Refining a minibinder against a putative Pseudoxanthomonas acetyltransferase

The target is a putative acetyltransferase from Pseudoxanthomonas, or possibly one domain of it. Its site spans strands, loops and parts of helices, mixing nonpolar patches with charged side chains, mostly acidic.

Target sequence: MSTTTTAEFTLRPASFIADREALRAVRETVFVTEQHAPMDTEWDSMDPVAEHILAVNAHGAPIGTARLTPDGRFSRLAVLKPWRGKGVGQALLLAMIDKARSHGWSELILYAQVAAEGFYTRHGFVVEGEPFDDVGIQHQFMRLKLKG

Starting minibinder, 68 residues: QITLTEEEYRELQEILRKAMEEVYRRKRNKKEEERKPQEFKVGGHTLKMSLIEAGELIARGQRARALQ

The two are predicted to dock like this:
């Protein structure tokens, strides 16, 4: 049995139009197929005006994605199951924090499932406000202050 | 064609952030709420646009500044 190659990946900017299929492949696999979200709720009106990023493997195949929307929010973080635990989600988050800083934003916000809180707090996000329910799962508003 | 100052763009972004938070918290009629026209008071401006249009305005302003 041959050893699987080292799990190398790179990040690149993505276009909502030109990269539609790559974004779809990752988002639908994670949110719809695995997490059972309705298909029509994983794409919204912010997608055409958002900044998208893709994580790709050594062959250029998409393995992860995230987006940054003009309301100052990080969302739609998805990593294909075989690529979890290998730093892909962290790389996507850090890249979008850098992008937010390049825009001169004073902060970056997100809504996280409570179970994911630890991931975000390790990167300086702080829970704010009241939790809210989304499809039976509690979510928390979180904020990262950026030095502008 | 509306061009805002950097401070006005930051103010609009904060208003948009709060409005989008309310839409997410309610979970009802999200697409309609995002697209209906409403008024945004930013600096001395009164802007009549949807939440989506406000997001587009912010995104355009970010691109214009990056190209300087």
């Amino acid at each position: 049995m041959s050893t699987t190659t080292t799990a190398e990946f790179t990040l690149r900017p993505a276009s909502f139009i030109a990269d539609r299929e790559a974004l779809r492949a990752v988002r639908e696999t994670v949110f719809v197929t695995e997490q059972h979200a309705p298909m029509d709720t994983e794409w919204d009106s912010m997608d055409p005006v958002a900044e998208h990023i893709l994580a790709v493997n050594a062959h250029g195949a998409p393995i992860g994605t995230a987006r940054l929307t003009p309301d100052g929010r990080f969302s739609r973080l998805a990593v294909l199951k075989p690529w979890r635990g290998k730093g892909v989600g962290q790389a996507l988050l850090l890249a979008m924090i850098d992008k937010a800083r390049s825009h001169g934003w004073s902060e970056l916000i997100l809504y996280a499932q409570v179970a994911a809180e630890g991931f975000y707090t390790r990167h300086g996000f702080v829970v704010e406000g009241e939790p809210f329910d989304d499809v039976g799962i509690q979510h928390q508003f979180m904020r990262l202050k950026l030095k502008g | 064609q509306i061009t805002l100052t950097e401070e006005e763009y930051r103010e609009l972004q904060e208003i948009l952030r709060k409005a989008m938070e309310e839409v997410y918290r309610r979970k009802r009629n999200k697409k309609e709420e995002e697209r209906k026209p409403q008024e945004f008071k930013v600096g001395g401006h009164t802007l009549k646009m949807s939440l989506i249009e406000a997001g587009e305005l912010i995104a355009r302003g970010q691109r214009a500044r990056a190209l300087q």

At the start, binder helix 1 runs from target Pro70 and Asp71 past Glu107 and Ile109 to the aromatic Tyr111, Phe132 and Phe141. Helix 3 lies against target Ser45, Val49, Pro70, His103 and Trp105. All structures and effects on binding here are computed, and none has been tested by experiment. Each step makes swaps in the incumbent, the best design so far, and they carry forward only if the variant outranks it.

The first step, E34M/I52L, is strongly disfavored by the calculation. Binder Glu34 in helix 2 grazes target Ser45, and Ile52 in helix 3 rests against the same serine. The variant cannot be placed reliably, so it is unclear whether the lost charge or the altered branching matters.

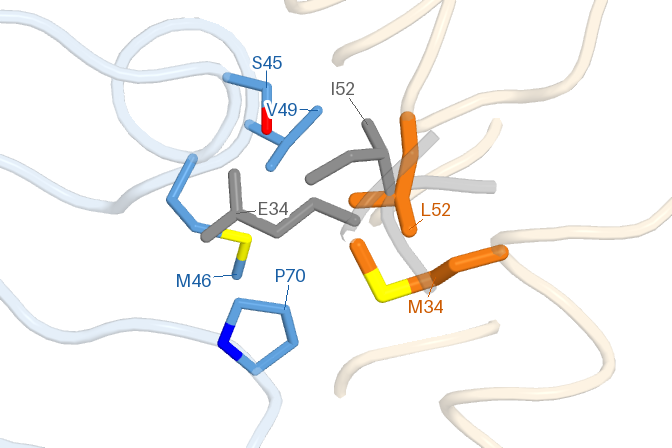
I52L and E34M near target Ser45, Met46, Val49 and Pro70, with old side chains gray, new ones orange and target residues blue. In every panel, a dashed line is a polar contact in that particular model; only those that persist from model to model count as bonds in the text.

Q13V/L16H/I52T ranks far lower. In the incumbent, Gln13 hydrogen bonds to the backbone of target Pro70 and, like Leu16, leans on target Asp71. Valine cannot supply that bond, and the other swaps make nonpolar contacts more polar. Any of these could contribute, but no trustworthy complex emerges to inspect.

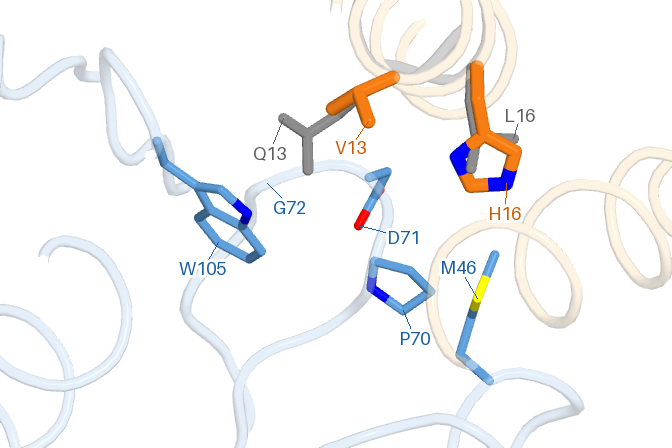
Q13V and L16H, overlaid on the earlier pose, near target Pro70, Asp71 and Trp105.

With L16N/R35Q/R65Y, computed binding goes down sharply. Binder Arg35 and Arg65 only skim target Ser45 and His103, respectively, whereas Leu16 sits firmly against target Asp71. Losing the leucine's nonpolar surface is a plausible cause, though the variant's placement is uncertain.

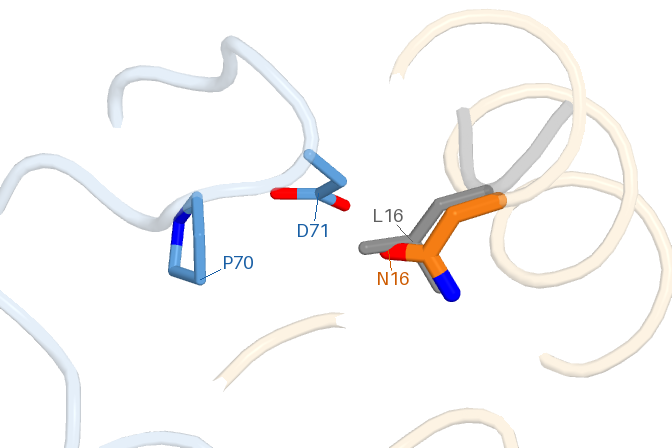
L16N, overlaid on the earlier pose, beside target Pro70 and Asp71.

Q13N/K27G/Q62R is predicted to bind much more weakly, and no dependable pose is found. Asparagine may be too short to reach the backbone of target Pro70. Glycine removes the salt bridge from binder Lys27 to target Asp134, and arginine adds charge where Gln62 meets target His103 and Trp105.

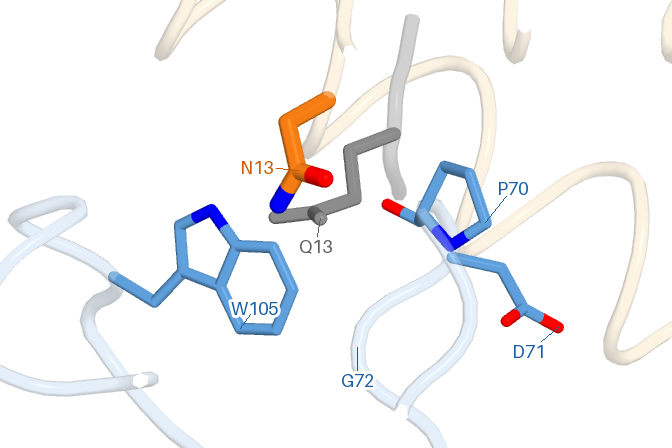
Q13N beside target Pro70, Asp71, Gly72 and Trp105.

K27G/E34M is computed to be highly unfavorable, again without a well-defined complex. Besides giving up the salt bridge to target Asp134, glycine may loosen the loop after helix 1. Both swaps have appeared before, but neither alone, so their costs cannot be separated.

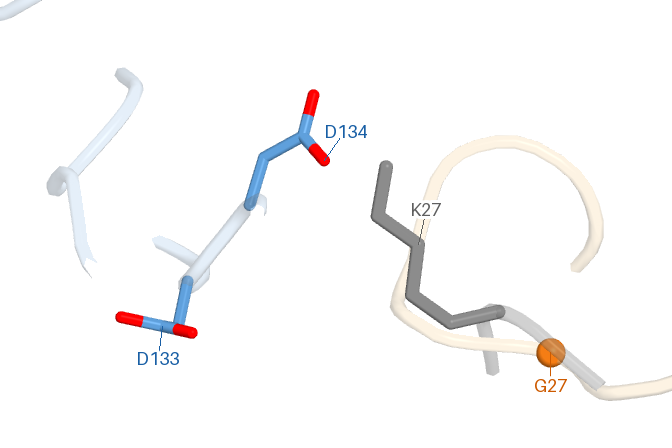
K27G, overlaid on the earlier pose, near target Asp133 and Asp134.

I2P/T3E/E22A ranks higher and becomes the incumbent. Positions 2 and 3 in the binder's opening loop and 22 in helix 1 make no lasting target contact before or after. Elsewhere, binder Lys30 gains a salt bridge to target Asp44. The benefit is presumably indirect.

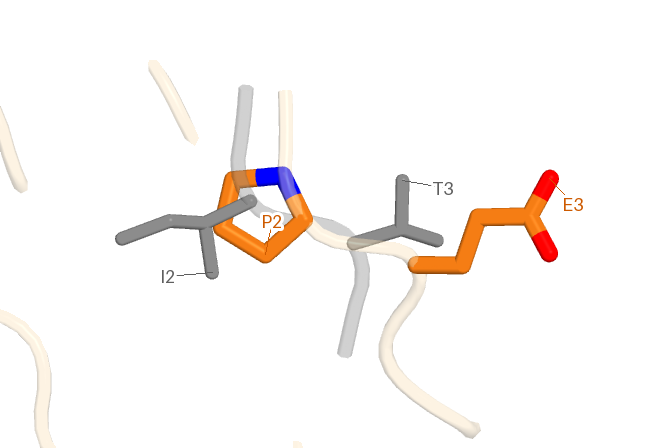
I2P and T3E, with no target residue close enough to draw.

The calculation favors G44S/G55A/E56A, and these swaps are kept. In helix 3, Gly55 only brushes target Pro70, while Ala55 nestles against both Pro70 and Met46. A methyl group may fill a small nonpolar gap and steady the helix. Meanwhile, Ala56 retains little of the glutamate's contact with target Val49, loop residue Ser44 has no steady partner, and binder Arg35 loses a hydrogen bond to target Ser45. The gain belongs to the set.

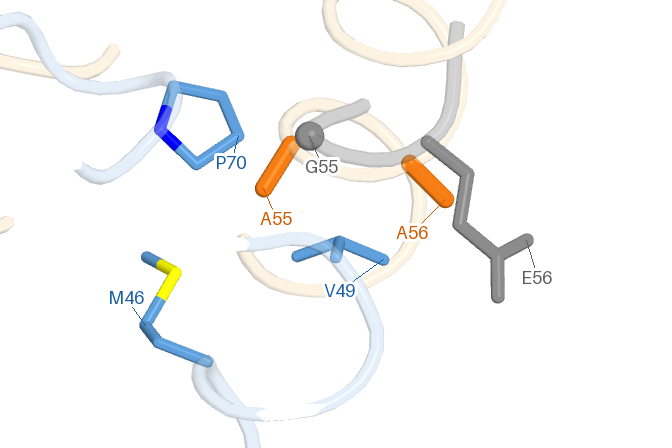
G55A and E56A beside target Met46, Val49 and Pro70.

Computed binding goes far down with E14K/M20K/I52T. Binder Met20 in helix 1 lies on target Met46 and Asp71; Lys20 keeps only Met46 and brings a positive charge near target Arg73. That repulsion may outweigh two apparent benefits: removing Glu14 from beside the like-charged target Glu107, and a hydrogen bond from Thr52 to target Ser45.

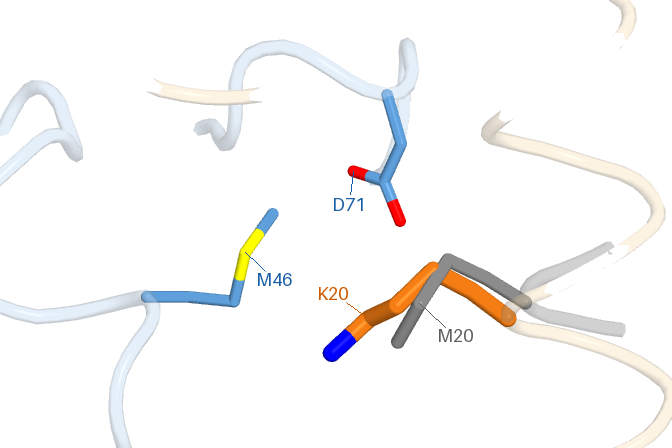
M20K beside target Met46 and Asp71.

L16F/M20Y/I58L ranks much lower. Phe16 adds contact with target Met46, but Tyr20 loses target Asp71, and Leu58 nearly lets go of target Pro70. Binder Ala55 also comes off that proline, although Ala59 reaches it. The larger rings may disturb the fit of both helices around this patch.

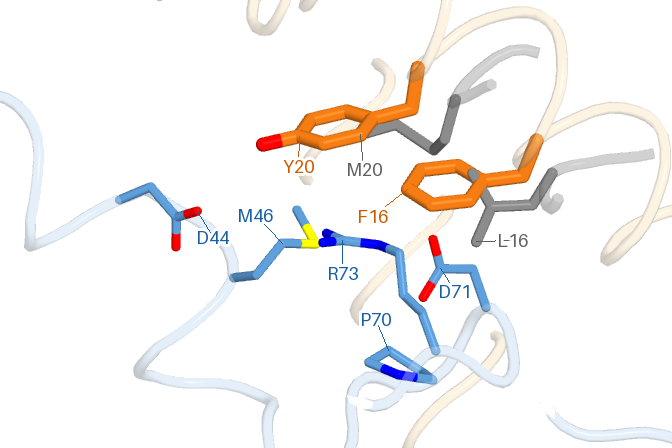
M20Y and L16F near target Met46, Pro70, Asp71 and Arg73.

Q13L/A59W is heavily disfavored by the calculation, with no reliable binding position. Leucine cannot hydrogen bond to the backbone of target Pro70, and tryptophan may be too bulky where Ala59 just reaches target Val49 and Pro70.

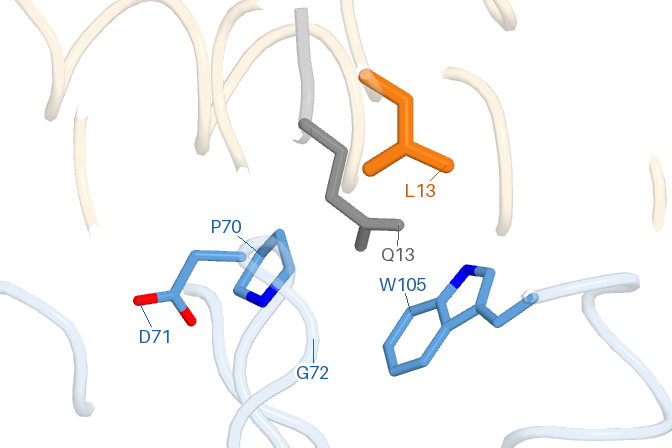
Q13L beside target Pro70, Asp71, Gly72 and Trp105.

P2I/A55G/A56E, which restores three starting residues, ranks lower. The binder adopts a different pose: position 55 leaves target Met46 and Pro70 for glancing contact with Ser45 and Pro48, while Glu56 skims target Asp44 and Ser45. Position 2 still has no steady partner. This fits a role for the alanines in seating helix 3, without isolating it.

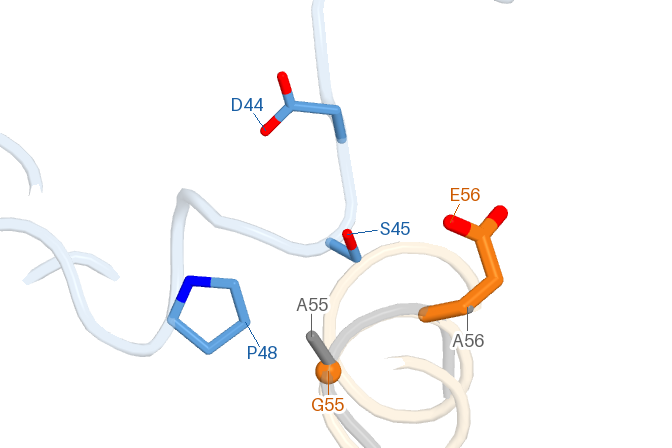
A55G and A56E near target Asp44, Ser45 and Pro48, with the old binder overlaid on the new pose.

For R17F/K27N/K31Y, predicted binding is much weaker. Phe17 in helix 1 covers target Asp71, Glu107, Ile109 and Arg143, but forfeits the arginine's salt bridge to Glu107. Asn27 loses the salt bridge and backbone hydrogen bond that Lys27 now makes with target Asp133, and position 31 stays unengaged. Broader packing seems a poor substitute for pairing with these acids.

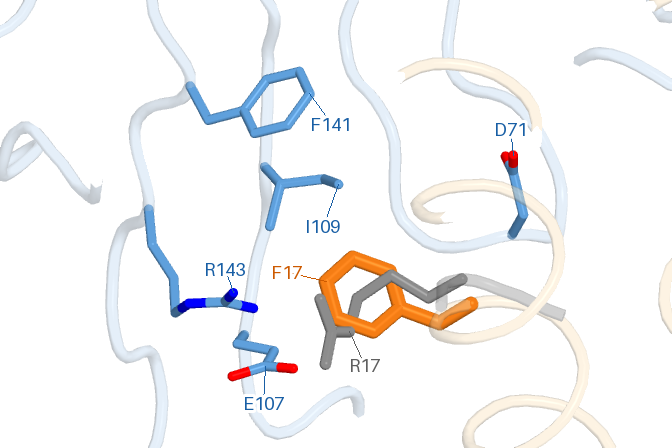
R17F among target Asp71, Glu107, Ile109, Phe141 and Arg143.

R26G/I58V/R63A is computed to be unfavorable. Val58 still meets target Pro70, and neither arginine has a steady contact to lose, though binder Gln13 slips off target Asp71. The contacts explain little; glycine may destabilize the end of helix 1.

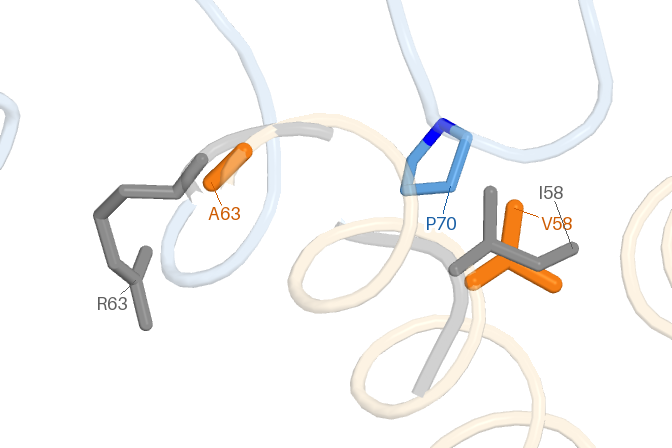
I58V and R63A, shown with target Pro70.

With G61H/Q62I, computed binding goes up, giving a new incumbent. Ile62 in helix 3 keeps the glutamine's partners, target His103 and Trp105, and its hydrocarbon side chain may suit their rings better. Binder Ala59 also settles onto target Val49. His61 makes no steady contact, but replacing a glycine could stabilize the helix, so either swap may help.

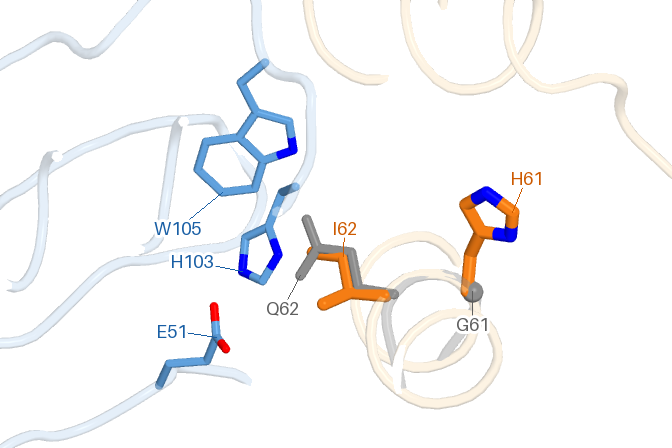
Q62I and G61H near target Glu51, His103 and Trp105.

M20E/I52E/A56L ranks far lower. Glu20 keeps target Met46 but loses Asp71, Glu52 remains on target Ser45, and Leu56 makes fuller contact with target Val49. A likely cost is placing carboxylates, which prefer water, at formerly nonpolar contacts on an acidic surface.

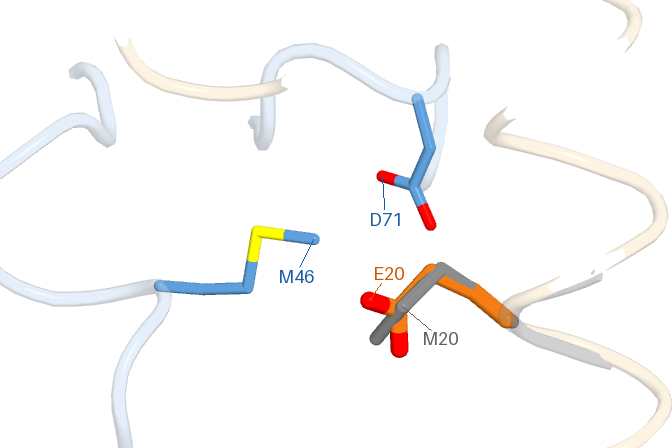
M20E beside target Met46 and Asp71.

The calculation strongly disfavors Q13I/E21I/Y24L, all in helix 1. Ile13 keeps target Trp105 but loses Asp71 and the bond to Pro70. Leu24 touches target Arg73 and Tyr111 without the tyrosine's hydrogen bond to Asp134. Ile21 spreads from target Phe141 onto Ile109 and Tyr111, which apparently does not repay the lost polar interactions.

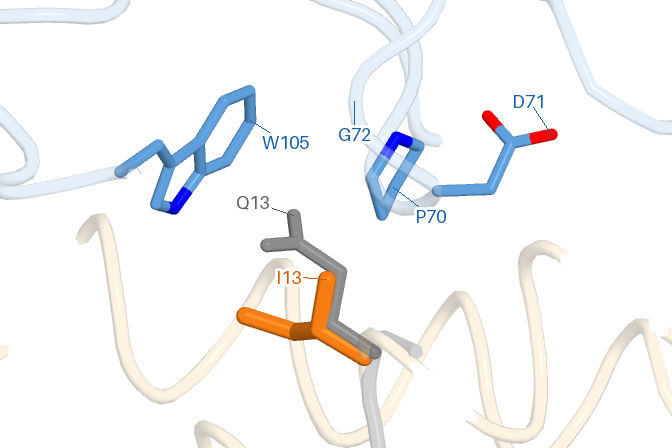
Q13I beside target Pro70, Asp71, Gly72 and Trp105.

E3P/K27R is predicted to bind more tightly and is carried forward. Lys27 bonds to the backbone of target Asp133 and rests on Asp134; Arg27 instead forms a salt bridge with Asp134 and lies against Phe132. Its flat, charged tip plausibly suits an acid beside a ring. Pro3 has no steady contact but may contribute indirectly. Binder Arg10, Glu14 and Leu16 gain contacts with target Gly104, Ser106 and Pro70, respectively, while Gln13 leaves target Asp71 and Met20 leaves target Met46.

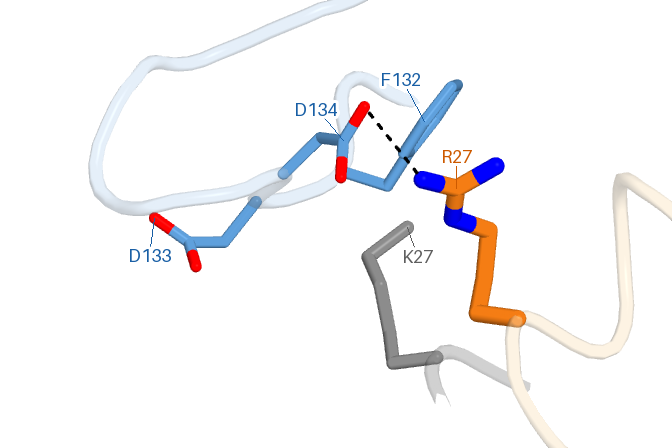
K27R beside target Phe132, Asp133 and Asp134.

E21D/E34D/A55L sends computed binding steeply down. The shorter Asp21 trades target Ile109 and a salt bridge with Arg143 for a hydrogen bond to Tyr111, while Asp34 preserves the bond to target Ser45. Leu55 extends to target Asp71, and the newly gained contacts of binder Arg10, Glu14 and Leu16 disappear. Lost reach at 21 or crowding at 55 could be responsible.

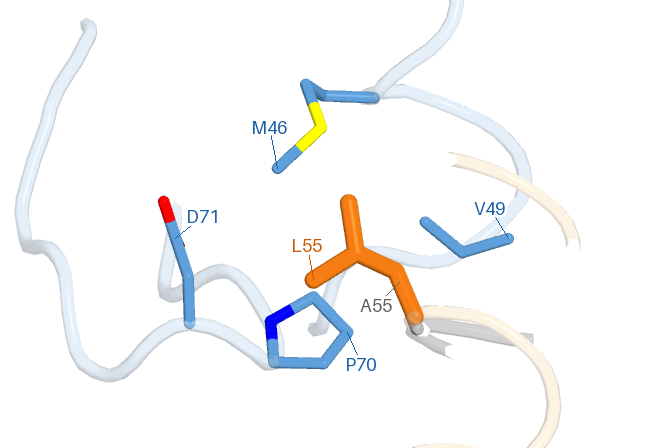
A55L near target Met46, Val49, Pro70 and Asp71.

E14D/R17K ranks lower. Asp14 loses the hydrogen bond to target Ser106. Lys17 retains target Ile109 and the salt bridge to Glu107, but lacks the arginine's close packing against Asp71 and Glu107. Since both swaps conserve charge, length and shape appear to matter too.

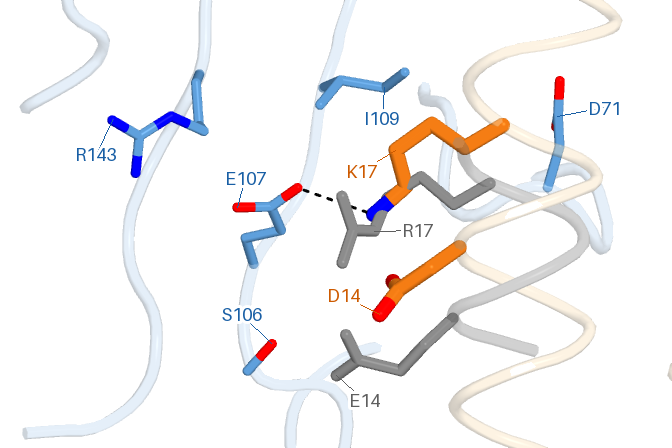
R17K and E14D near target Asp71, Ser106, Glu107 and Ile109.

The best design overall is the incumbent left by E3P/K27R. It carries I2P/T3P/E22A/K27R/G44S/G55A/E56A/G61H/Q62I relative to the start, ranks far higher, and has a confidently predicted interface.

Final sequence: QPPLTEEEYRELQEILRKAMEAVYRRRRNKKEEERKPQEFKVGSHTLKMSLIEAAALIARHIRARALQ

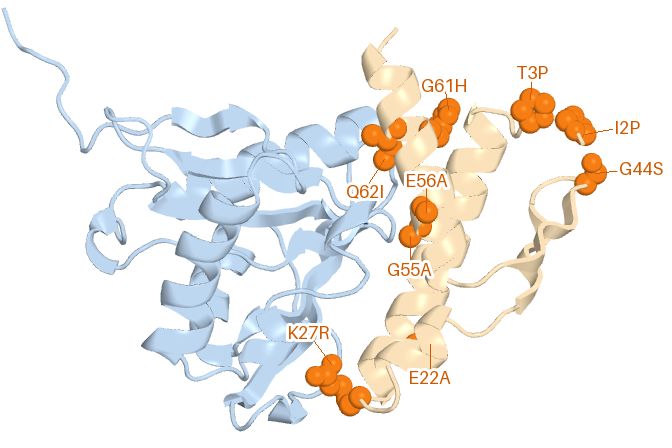
The final complex, with the target pale blue, the binder pale orange and side chains that differ from the start as orange spheres.

The predictions favor a binder whose helix 1 offers long polar side chains: Gln13 for the backbone of target Pro70, Glu14 for target Ser106, Arg17 for target Glu107, Glu21 for target Arg143, and Tyr24 for target Arg73 and Tyr111. Arg25, never varied, pairs with target Glu128, and Arg27 in the following loop meets target Phe132 and Asp134. Around target Pro70 and Asp71, they favor modest nonpolar residues, namely binder Leu16, Met20, Ala55 and Ile58, flanked by Ile52 on target Ser45 and Ile62 on target His103 and Trp105.

Because the swaps came in groups, each preference is an inference. On that footing, the predictions argue against replacing binder Gln13, charging positions 20 or 52, adding bulk around target Pro70, introducing glycine at 26, 27 or 55, and shortening the side chains that reach the target's charged and polar groups.